How can an antibody cover a patch of exposed leucine and isoleucine side chains while also satisfying the charged and polar groups around it? That is the problem posed by this site on the phosphocarrier protein HPr from an unclassified Chloroflexota bacterium.

Target: MPSIELVVQNPTGLHARPAMLFARAAGACAARVTIENLDREGPPVDAKSLILVLSKGVERGHRIRLTAEGPDADEALRSLRELVESGIGEGAEGAKGA

Starting antibody Fv: VH: QVQLQQSGPEDVKPGASVKISCKASGYSFTNHVTIVNWVKQSPGKGLEWLAHIFQHGRAHYNPSLKSRATLTVDKSSSTVYLELRSLTSEDSSVYYCARLFLKTPYYYLAYWGQGTTVTVSS VL: DIVMTQTPSSLPVSLGDQASISCRSSQSLDDGNGNDLLEWYLQKPGQSPKLLIYKASNRASGVPDRFSGSGSGTDFTLKISRVEAEDLGIYYCFQYADIILTFGAGTKLELK

Folding the sequences together gives this model.
């Protein structure tokens, strides 16, 4: 199963609105996608579930592993990499209103 | 079977703070997600979700709380605390805790405490 | 915030009637896996709420089969095929598809 490792760089990490945007992006993929926080204990969870993504406690600077399985697995991972590397709506320099 | 026991009723004055506890007891579960929610019910009114806290200590709050609330978790005693500050008469309500009974990936408010009545009187 | 609009606010019935309660969300509650992140609760006087239905259509443990949930996306319905006295109380729908979770305003199921 293809997987990628990423460092989350946005100020909020995968909480609040960034977590919702991430889970929705994963939900738009046909592939099953799991997320694991490499800097915290705990098993991979369904990346399409907002509540389970929140449960991973992903903070700024944490490493995550995304694993995909299914028809669009490689495309799903590329799309999610782009989202995470773009800062998930916040950018790496932090949010400033609009 | 999980049981949630909340702290007893609170009578306080406007401007005070209150700290409500919610302690879990019961059998071990095989799921790995522990989430405690707090729900408010004013007299004769419906249910309002206030906040939740994850086992790692991160919490999310209803904006209606206007930053007046803090959730904390004590893992060693399986207890979660809701602190409400700068109380007004509008905070007079019953406060419920509800723990998520987890069948991954789903989130339930399946286990509820008995409620804690907070009365703010001048 | 996702607004949950629940109708009616009060539903007078006779025992043995069928009852139907509607819940509409301002946004889709679909999680991208084909699940709708909606629950139904019953609160009887002086008691904590109890879960009836999860994922829009699944009965919780111990809930009689006269209760059924249906709908998807933004429109959801709870039905009681034959109302019994123990079914009286206030019904709430609840969504957990967003960071801020919300209840409907409630439907009071009461005797005529």
């Amino acid at each position: 199963m293809p997987s990628i490792e990423l460092v989350v760089q946005n100020p909020t990490g995968l909480h609040a609105r960034p977590a919702m945007l991430f889970a929705r992006a994963a939900g738009a993929c046909a592939a099953r996608v799991t997320i694991e926080n490499l800097d915290r204990e705990g098993p991979p969870v369904d990346a399409k579930s907002l509540i389970l993504v929140l449960s991973k406690g992903v903070e700024r600077g944490h490493r995550i592993r995304l694993t995909a399985e299914g028809p669009d697995a490689d495309e799903a991972l590329r799309s999610l990499r782009e989202l995470v590397e773009s800062g998930i709506g916040e950018g790496a320099e932090g949010a400033k209103g609009a | 079977q999980v049981q949630l026991q909340q702290s007893g009723p609170e009578d306080v004055k406007p401007g005070a703070s209150v700290k409500i506890s919610c302690k879990a007891s019961g059998y071990s579960f095989t799921n790995h997600v522990t989430i405690v929610n707090w729900v408010k019910q004013s007299p004769g009114k419906g249910l309002e979700w206030l906040a939740h806290i994850f086992q790692h200590g991160r919490a999310h709050y209803n904006p209606s709380l206007k930053s007046r609330a803090t959730l904390t978790v004590d893992k060693s005693s399986s207890t979660v605390y809701l602190e409400l500050r700068s109380l007004t008469s509008e905070d007079s309500s019953v406060y419920y805790c509800a723990r998520l009974f987890l069948k991954t990936p789903y989130y339930y408010l399946a286990y509820w405490g008995q409620g804690t009545t907070v009365t703010v009187s001048s | 915030d996702i607004v949950m609009t629940q109708t009616p606010s009060s539903l007078p019935v006779s025992l043995g009637d069928q009852a139907s309660i509607s819940c509409r969300s301002s946004q889709s509650l679909d999680d991208g896996n084909g699940n709708d992140l909606l629950e139904w609760y019953l609160q009887k006087p002086g008691q904590s709420p109890k879960l009836l239905i999860y994922k829009a259509s699944n009965r919780a443990s111990g809930v009689p089969d006269r209760f059924s949930g249906s709908g998807s996306g933004t429109d959801f319905t709870l039905k009681i095929s034959r109302v019994e006295a123990e079914d009286l109380g206030i019904y709430y729908c609840f969504q957990y598809a967003d960071i801020i979770l919300t209840f409907g305003a409630g439907t009071k199921l009461e005797l005529k």

All structures and binding effects here are computed, not measured, and may be mistaken. Numbering is sequential along each chain. Antibody residues are marked VH or VL, and unmarked residues belong to HPr. Each step is compared with the working design, the best so far.

## Step 1

VL N33 in CDR-L1 hydrogen-bonds to D46 and lies against K48, while VL I99 in CDR-L3 contacts A16 and L50. What do VL N33F and VL I99V do?

Prediction: The pair ranks lower, and no reliable binding pose emerges. Phenylalanine cannot supply the hydrogen bond to D46, which may contribute.

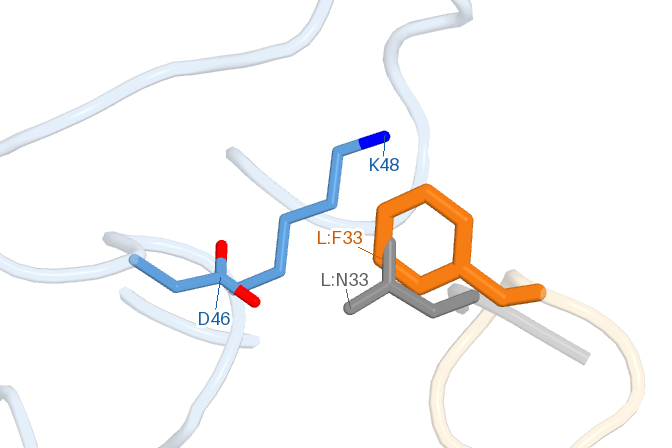
VL N33F is overlaid on the earlier pose near D46 and K48, with the old side chain gray, the new one orange and the target blue. Here and below, any dashes link polar atoms that lie close in one sampled model; some don't hold up in repeat predictions, and the text doesn't count them.

## Step 2

VH R58 in CDR-H2 rests on H15 and forms a salt bridge with E59; VH H32 in CDR-H1 makes no lasting contact. How do VH H32N and VH R58K fare?

Prediction: The ranking is about the same. The asparagine stays unengaged and the lysine only grazes H15, suggesting that the salt bridge is dispensable.

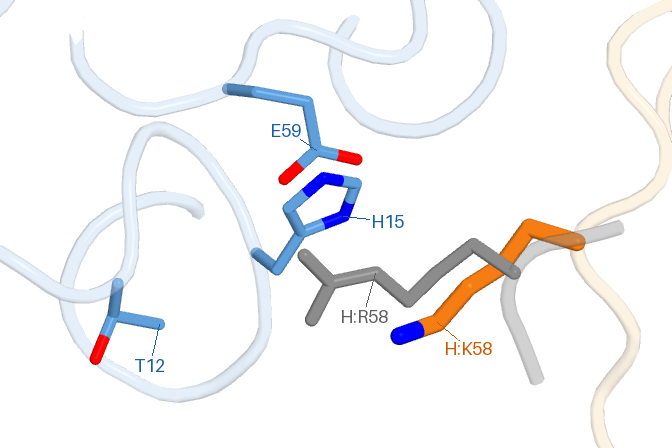
VH R58K is shown with T12, H15 and E59.

## Step 3

VH Y106 in CDR-H3 has no steady partner, and VL I99 touches A16 and L50. What follows from VH Y106F with VL I99L?

Prediction: The calculation shows no clear preference. Leucine keeps A16 but loses L50, and phenylalanine finds no partner. Both edits are conservative, which may explain the tolerance.

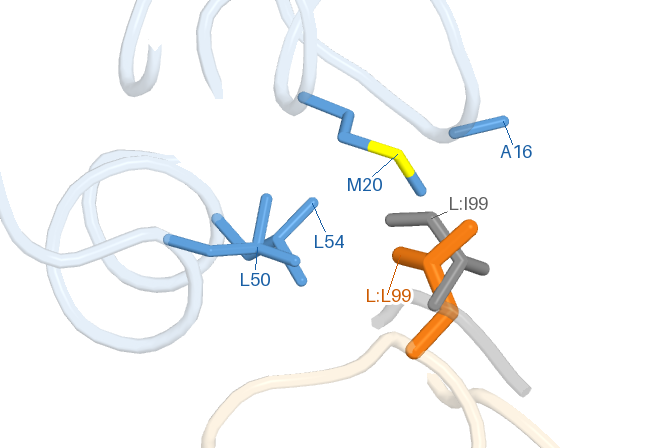
VL I99L appears with A16, M20, L50 and L54.

## Step 4

VL N33D puts a charge at the contact with D46 and K48, while VL I99Q puts an amide beside A16 and L50. How does the design respond?

Prediction: Its rank hardly moves. Aspartate trades the D46 hydrogen bond for a salt bridge with K48, glutamine bonds to the A16 backbone, and VH Y106 meets T34 and D46. Gains may simply offset losses.

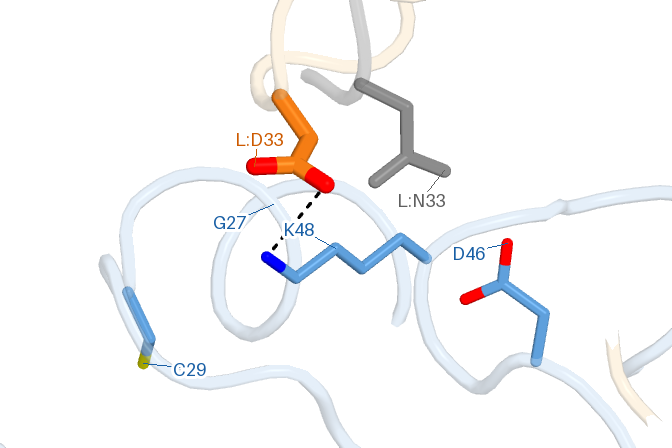
VL N33D is drawn with G27, C29, D46 and K48.

## Step 5

VL G32 in CDR-L1 brushes G27 and K48. What if VL G32D accompanies VL I99L, at the contact with A16 and L50?

Prediction: This variant is predicted to bind worse. Aspartate only skims R24, G27 and A28, while leucine again keeps A16. Since VL I99L is tolerated in step 3, suspicion falls on the aspartate; the loop may need glycine's small size or flexibility.

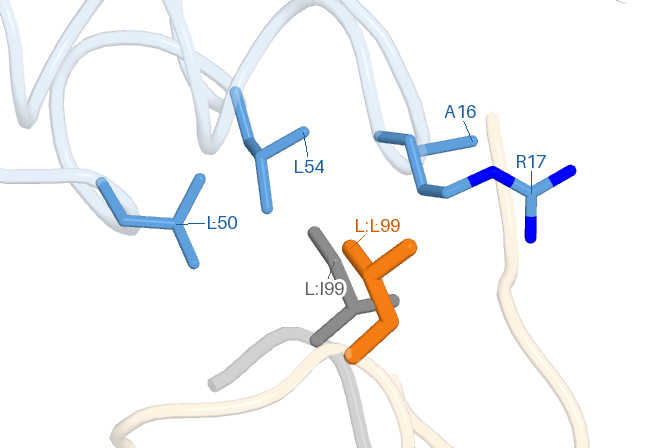
VL I99L is shown with A16, R17, L50 and L54.

## Step 6

VH V33 in CDR-H1 lightly touches S55, as VL D31 in CDR-L1 does K48. What is the effect of VH V33S with VL D31E?

Prediction: The pair is favored by the calculation and enters the working design. Serine still just brushes S55, but glutamate meets S49 and hydrogen-bonds to it. VH H56 gains contact with S55, while VL N33 loses K48. Glutamate's longer reach is a plausible cause, though neither edit is tested alone.

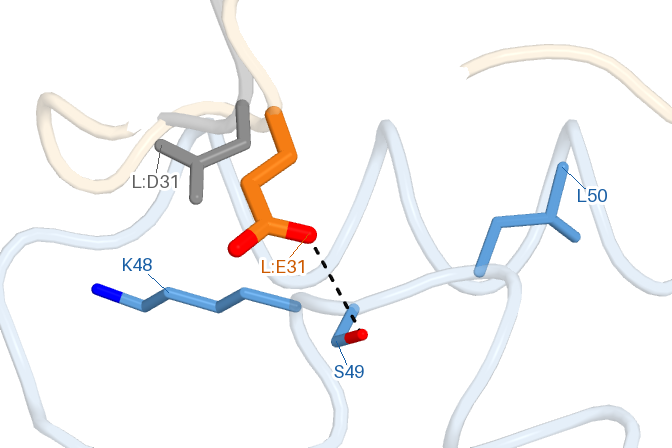
VL D31E appears with K48, S49 and L50.

## Step 7

VH Y108 in CDR-H3 skims S49, I51 and L52, and VL G32 skims G27 and K48. How do the larger side chains of VH Y108W and VL G32T fare?

Prediction: They rank lower. Tryptophan lies against I51 and L52, and threonine grazes K48, but the pose shifts. VH T104 reaches P43 and P44, while VH H56 loses packing with S55, VH H60 loses L54 and VL E31 loses its S49 hydrogen bond. Added bulk may displace more useful contacts.

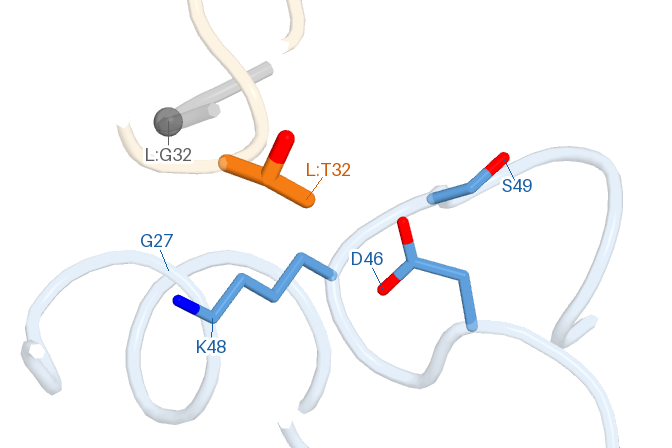
VL G32T is drawn with G27, D46, K48 and S49.

## Step 8

VH Y108F removes a hydroxyl near S49, I51 and L52. VL I99V shortens a residue now touching A16, L50 and L54. What results?

Prediction: Expected binding is about unchanged. Phenylalanine has no steady contact, valine keeps A16 and L50, and VH H56 loses packing with S55. Tolerance of valine here hints that VL N33F is the trouble in step 1.

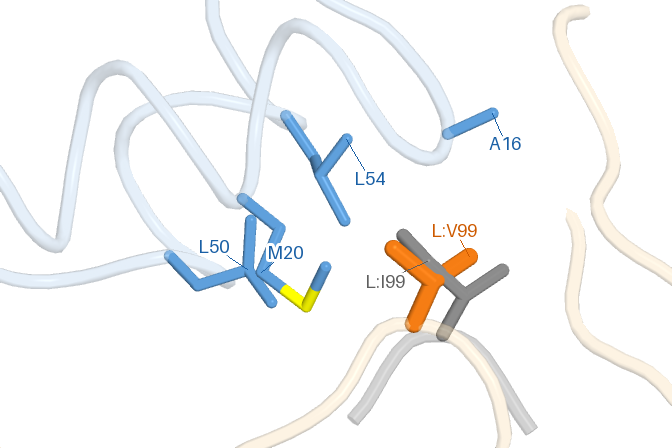
VL I99V is shown with A16, M20, L50 and L54.

## Step 9

VH H56 in CDR-H2 contacts R40, S55 and G57 and hydrogen-bonds to the backbone of L54 and S55; VH Y106 is unengaged. What do VH H56N and VH Y106L do?

Prediction: They are strongly disfavored by the calculation, which finds no dependable pose. Asparagine probably cannot reproduce the ring's combination of packing and hydrogen bonding, although the leucine may also matter.

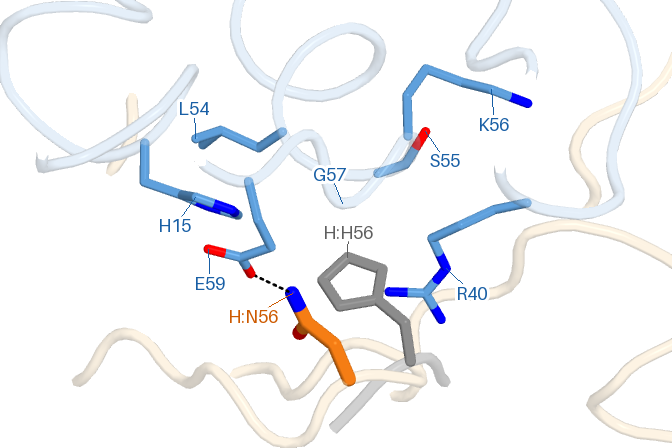
VH H56N appears with target residues including R40, L54, S55 and G57.

## Step 10

In CDR-H2, VH F54 covers L54 and S55, and VH H60 also meets L54. What happens with VH F54S and VH H60A?

Prediction: The variant is predicted to bind far worse, and its pose is uncertain. Shrinking both side chains likely uncovers the target's hydrophobic L54, but their shares cannot be separated.

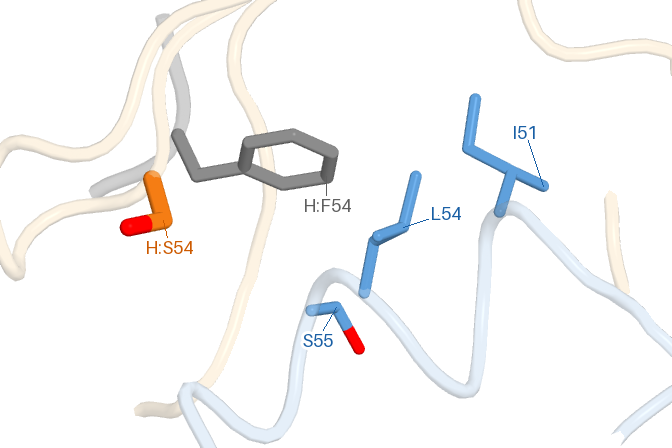
VH F54S is drawn with target I51, L54 and S55.

## Step 11

VH R58 engages H15 and E59, while VH Y108 brushes S49, I51 and L52. Where do VH R58T and VH Y108M rank?

Prediction: They rank lower. Threonine only grazes H15 and E59, and methionine has no lasting contact. The pose shifts, costing VL E31 its hold on S49 and VH H56 its packing with S55. Given step 2, these losses may matter more than the salt bridge.

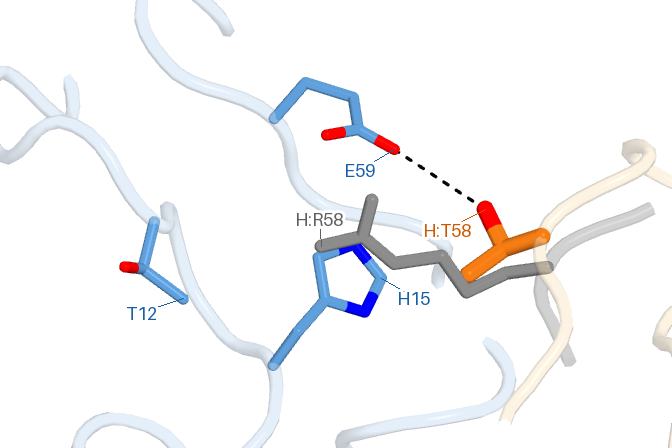
VH R58T is shown with T12, H15 and E59.

## Step 12

VH H60 touches L54, and VL I99 touches A16, L50 and L54. What comes of VH H60L with VL I99L?

Prediction: The variant is predicted to bind better and becomes the working design. VH L60 spans H15, A16 and L54, while VL L99 covers A16, M20 and L50. The VH A59 backbone bonds to H15, and VH R58 swaps its salt bridge for a hydrogen bond to the V58 backbone. Broader nonpolar coverage probably helps. VL I99L brings no gain in earlier pairings, pointing to VH H60L or the combination.

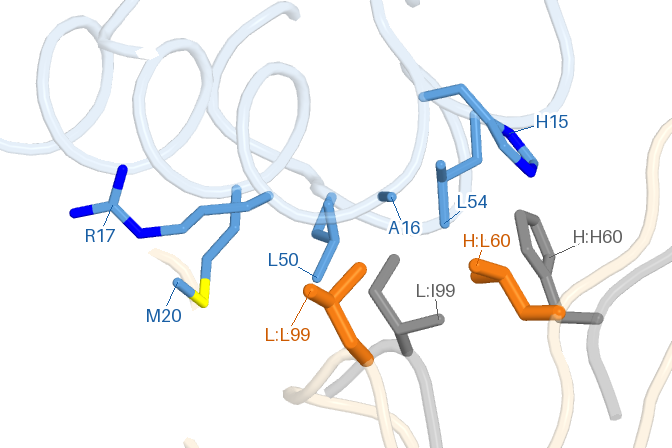
VH H60L and VL I99L appear with H15, A16, R17, M20, L50 and L54.

## Step 13

Neither VH L109 in CDR-H3 nor VL L37 in CDR-L1 steadily touches HPr. What do the acidic edits VH L109E and VL L37D do?

Prediction: They rank higher and are carried forward, though neither acid engages the target. Elsewhere, VH H32 bonds to E41, VH I35 meets S55 and VH H52 meets I51, while VH R58 and VH A59 lose hydrogen bonds. The contacts do not clearly explain the gain.

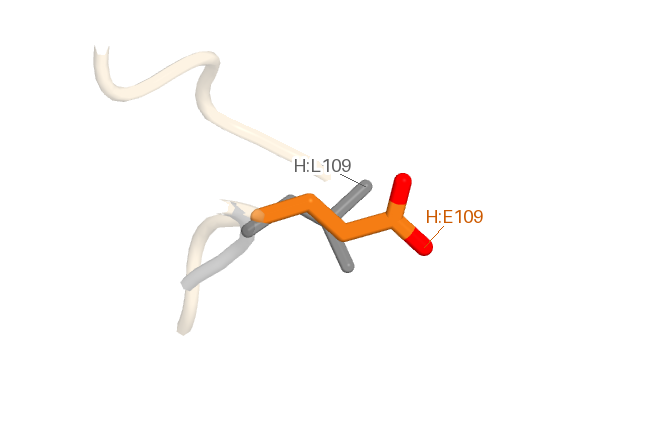
VH L109E is shown with the earlier binder overlaid on the new pose and no target residue close enough to draw.

## Step 14

VH F101 in CDR-H3 and VL D36 in CDR-L1 also lack steady contacts. How do VH F101Y and VL D36N compare?

Prediction: They rank about level with the working design, which stays as it is. Neither new residue engages HPr, and VH H32 loses its bond to E41, apparently at little cost.

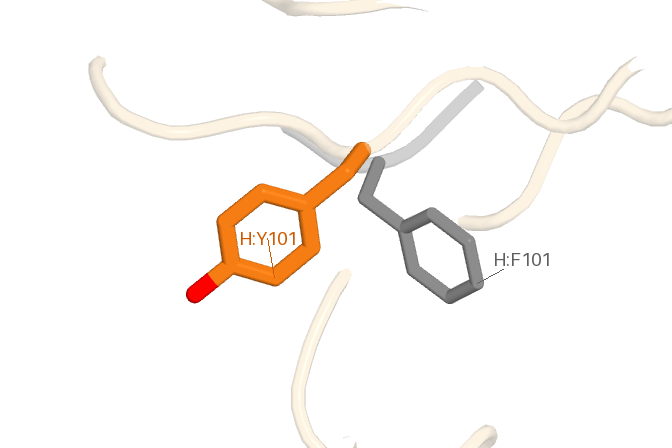
VH F101Y appears with no target residue in drawing range.

## Step 15

VH L100 in CDR-H3 just brushes I51, and VL D36 has no steady partner. What about VH L100T with VL D36N?

Prediction: The calculation favors the pair, and both join the working design. Neither makes a lasting contact, but VH F54 gains I51 and VH R58 regains bonds to the T12 and V58 backbones. The contacts gained in step 13 disappear. Step 14 suggests that the threonine matters, perhaps by letting neighboring loops settle differently, but it is not tested alone.

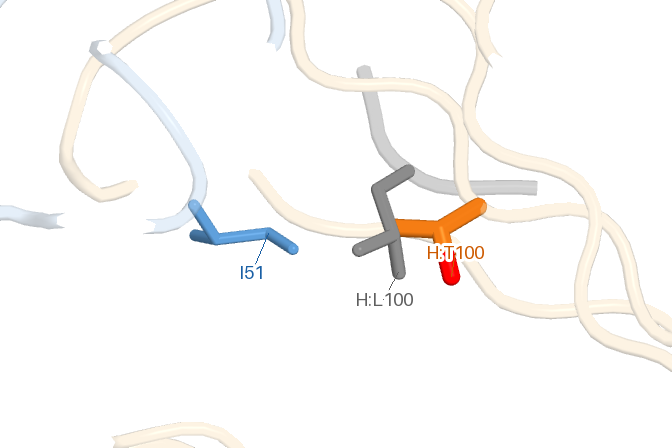
VH L100T is drawn with I51.

## Step 16

VH L102 in CDR-H3 rests against L52, and VL Y96 in CDR-L3 against I51. What do VH L102K and VL Y96K bring?

Prediction: The pair is disfavored and not kept. VH K102 loses contact and VL K96 only grazes I51. The VL G32 backbone bonds to K48, but VL E31 loses its K48 contact and S49 hydrogen bond. Charged lysines are probably poor partners for these nonpolar side chains.

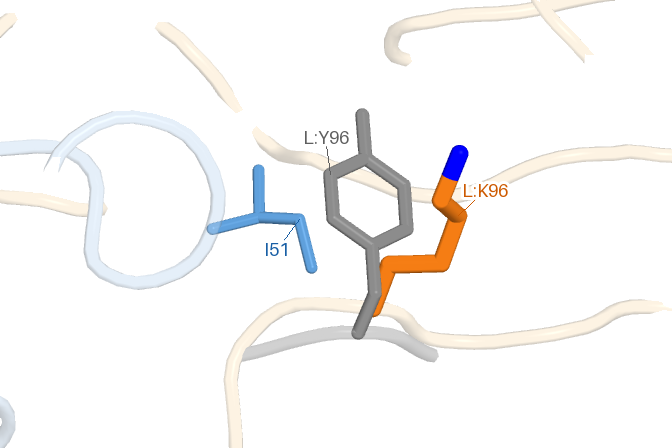
VL Y96K is shown with I51.

## What HPr asks of a binder

The best design comes from step 15 and ranks far higher than the start. It carries VH V33S, H60L, L100T and L109E, together with VL D31E, D36N, L37D and I99L.

Final design: VH: QVQLQQSGPEDVKPGASVKISCKASGYSFTNHSTIVNWVKQSPGKGLEWLAHIFQHGRALYNPSLKSRATLTVDKSSSTVYLELRSLTSEDSSVYYCARTFLKTPYYYEAYWGQGTTVTVSS VL: DIVMTQTPSSLPVSLGDQASISCRSSQSLDEGNGNNDLEWYLQKPGQSPKLLIYKASNRASGVPDRFSGSGSGTDFTLKISRVEAEDLGIYYCFQYADLILTFGAGTKLELK

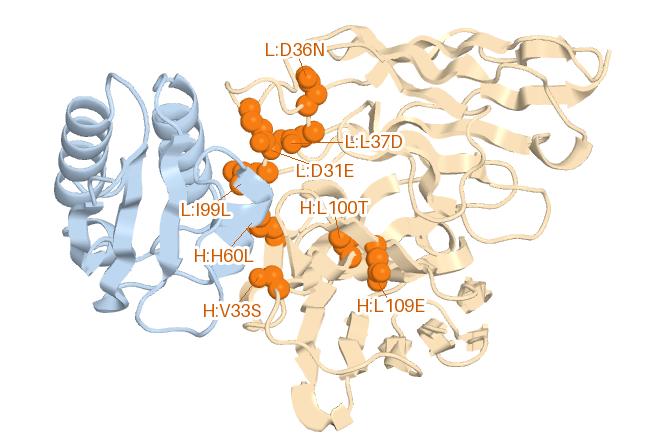
The final complex shows HPr in pale blue, the antibody in pale orange and the changed side chains as orange spheres.

The predictions favor aliphatic or aromatic cover for the hydrophobic center. VH I35, VH F54 and VL Y96 meet I51, and VH L102 meets L52. VH F54 and VH L60 cover L54, while VL L99 covers A16, M20 and L50.

Around that center they favor polar side chains with suitable reach: VH H56 bonding to the L54 and G57 backbones, VH R58 to the T12 and V58 backbones, VL E31 to S49 despite the nearby like charge of D46, and VL N33 to D46. The backbones of VH A59 and VL A97 add bonds to H15 and R24. A salt bridge to E59 appears optional, and positions without direct contact can still matter.

Because the edits come in pairs, blame is tentative. The calculations argue against shrinking the CDR-H2 contact residues, replacing VL G32, putting a bulky ring at VL position 33, and facing I51 and L52 with lysines.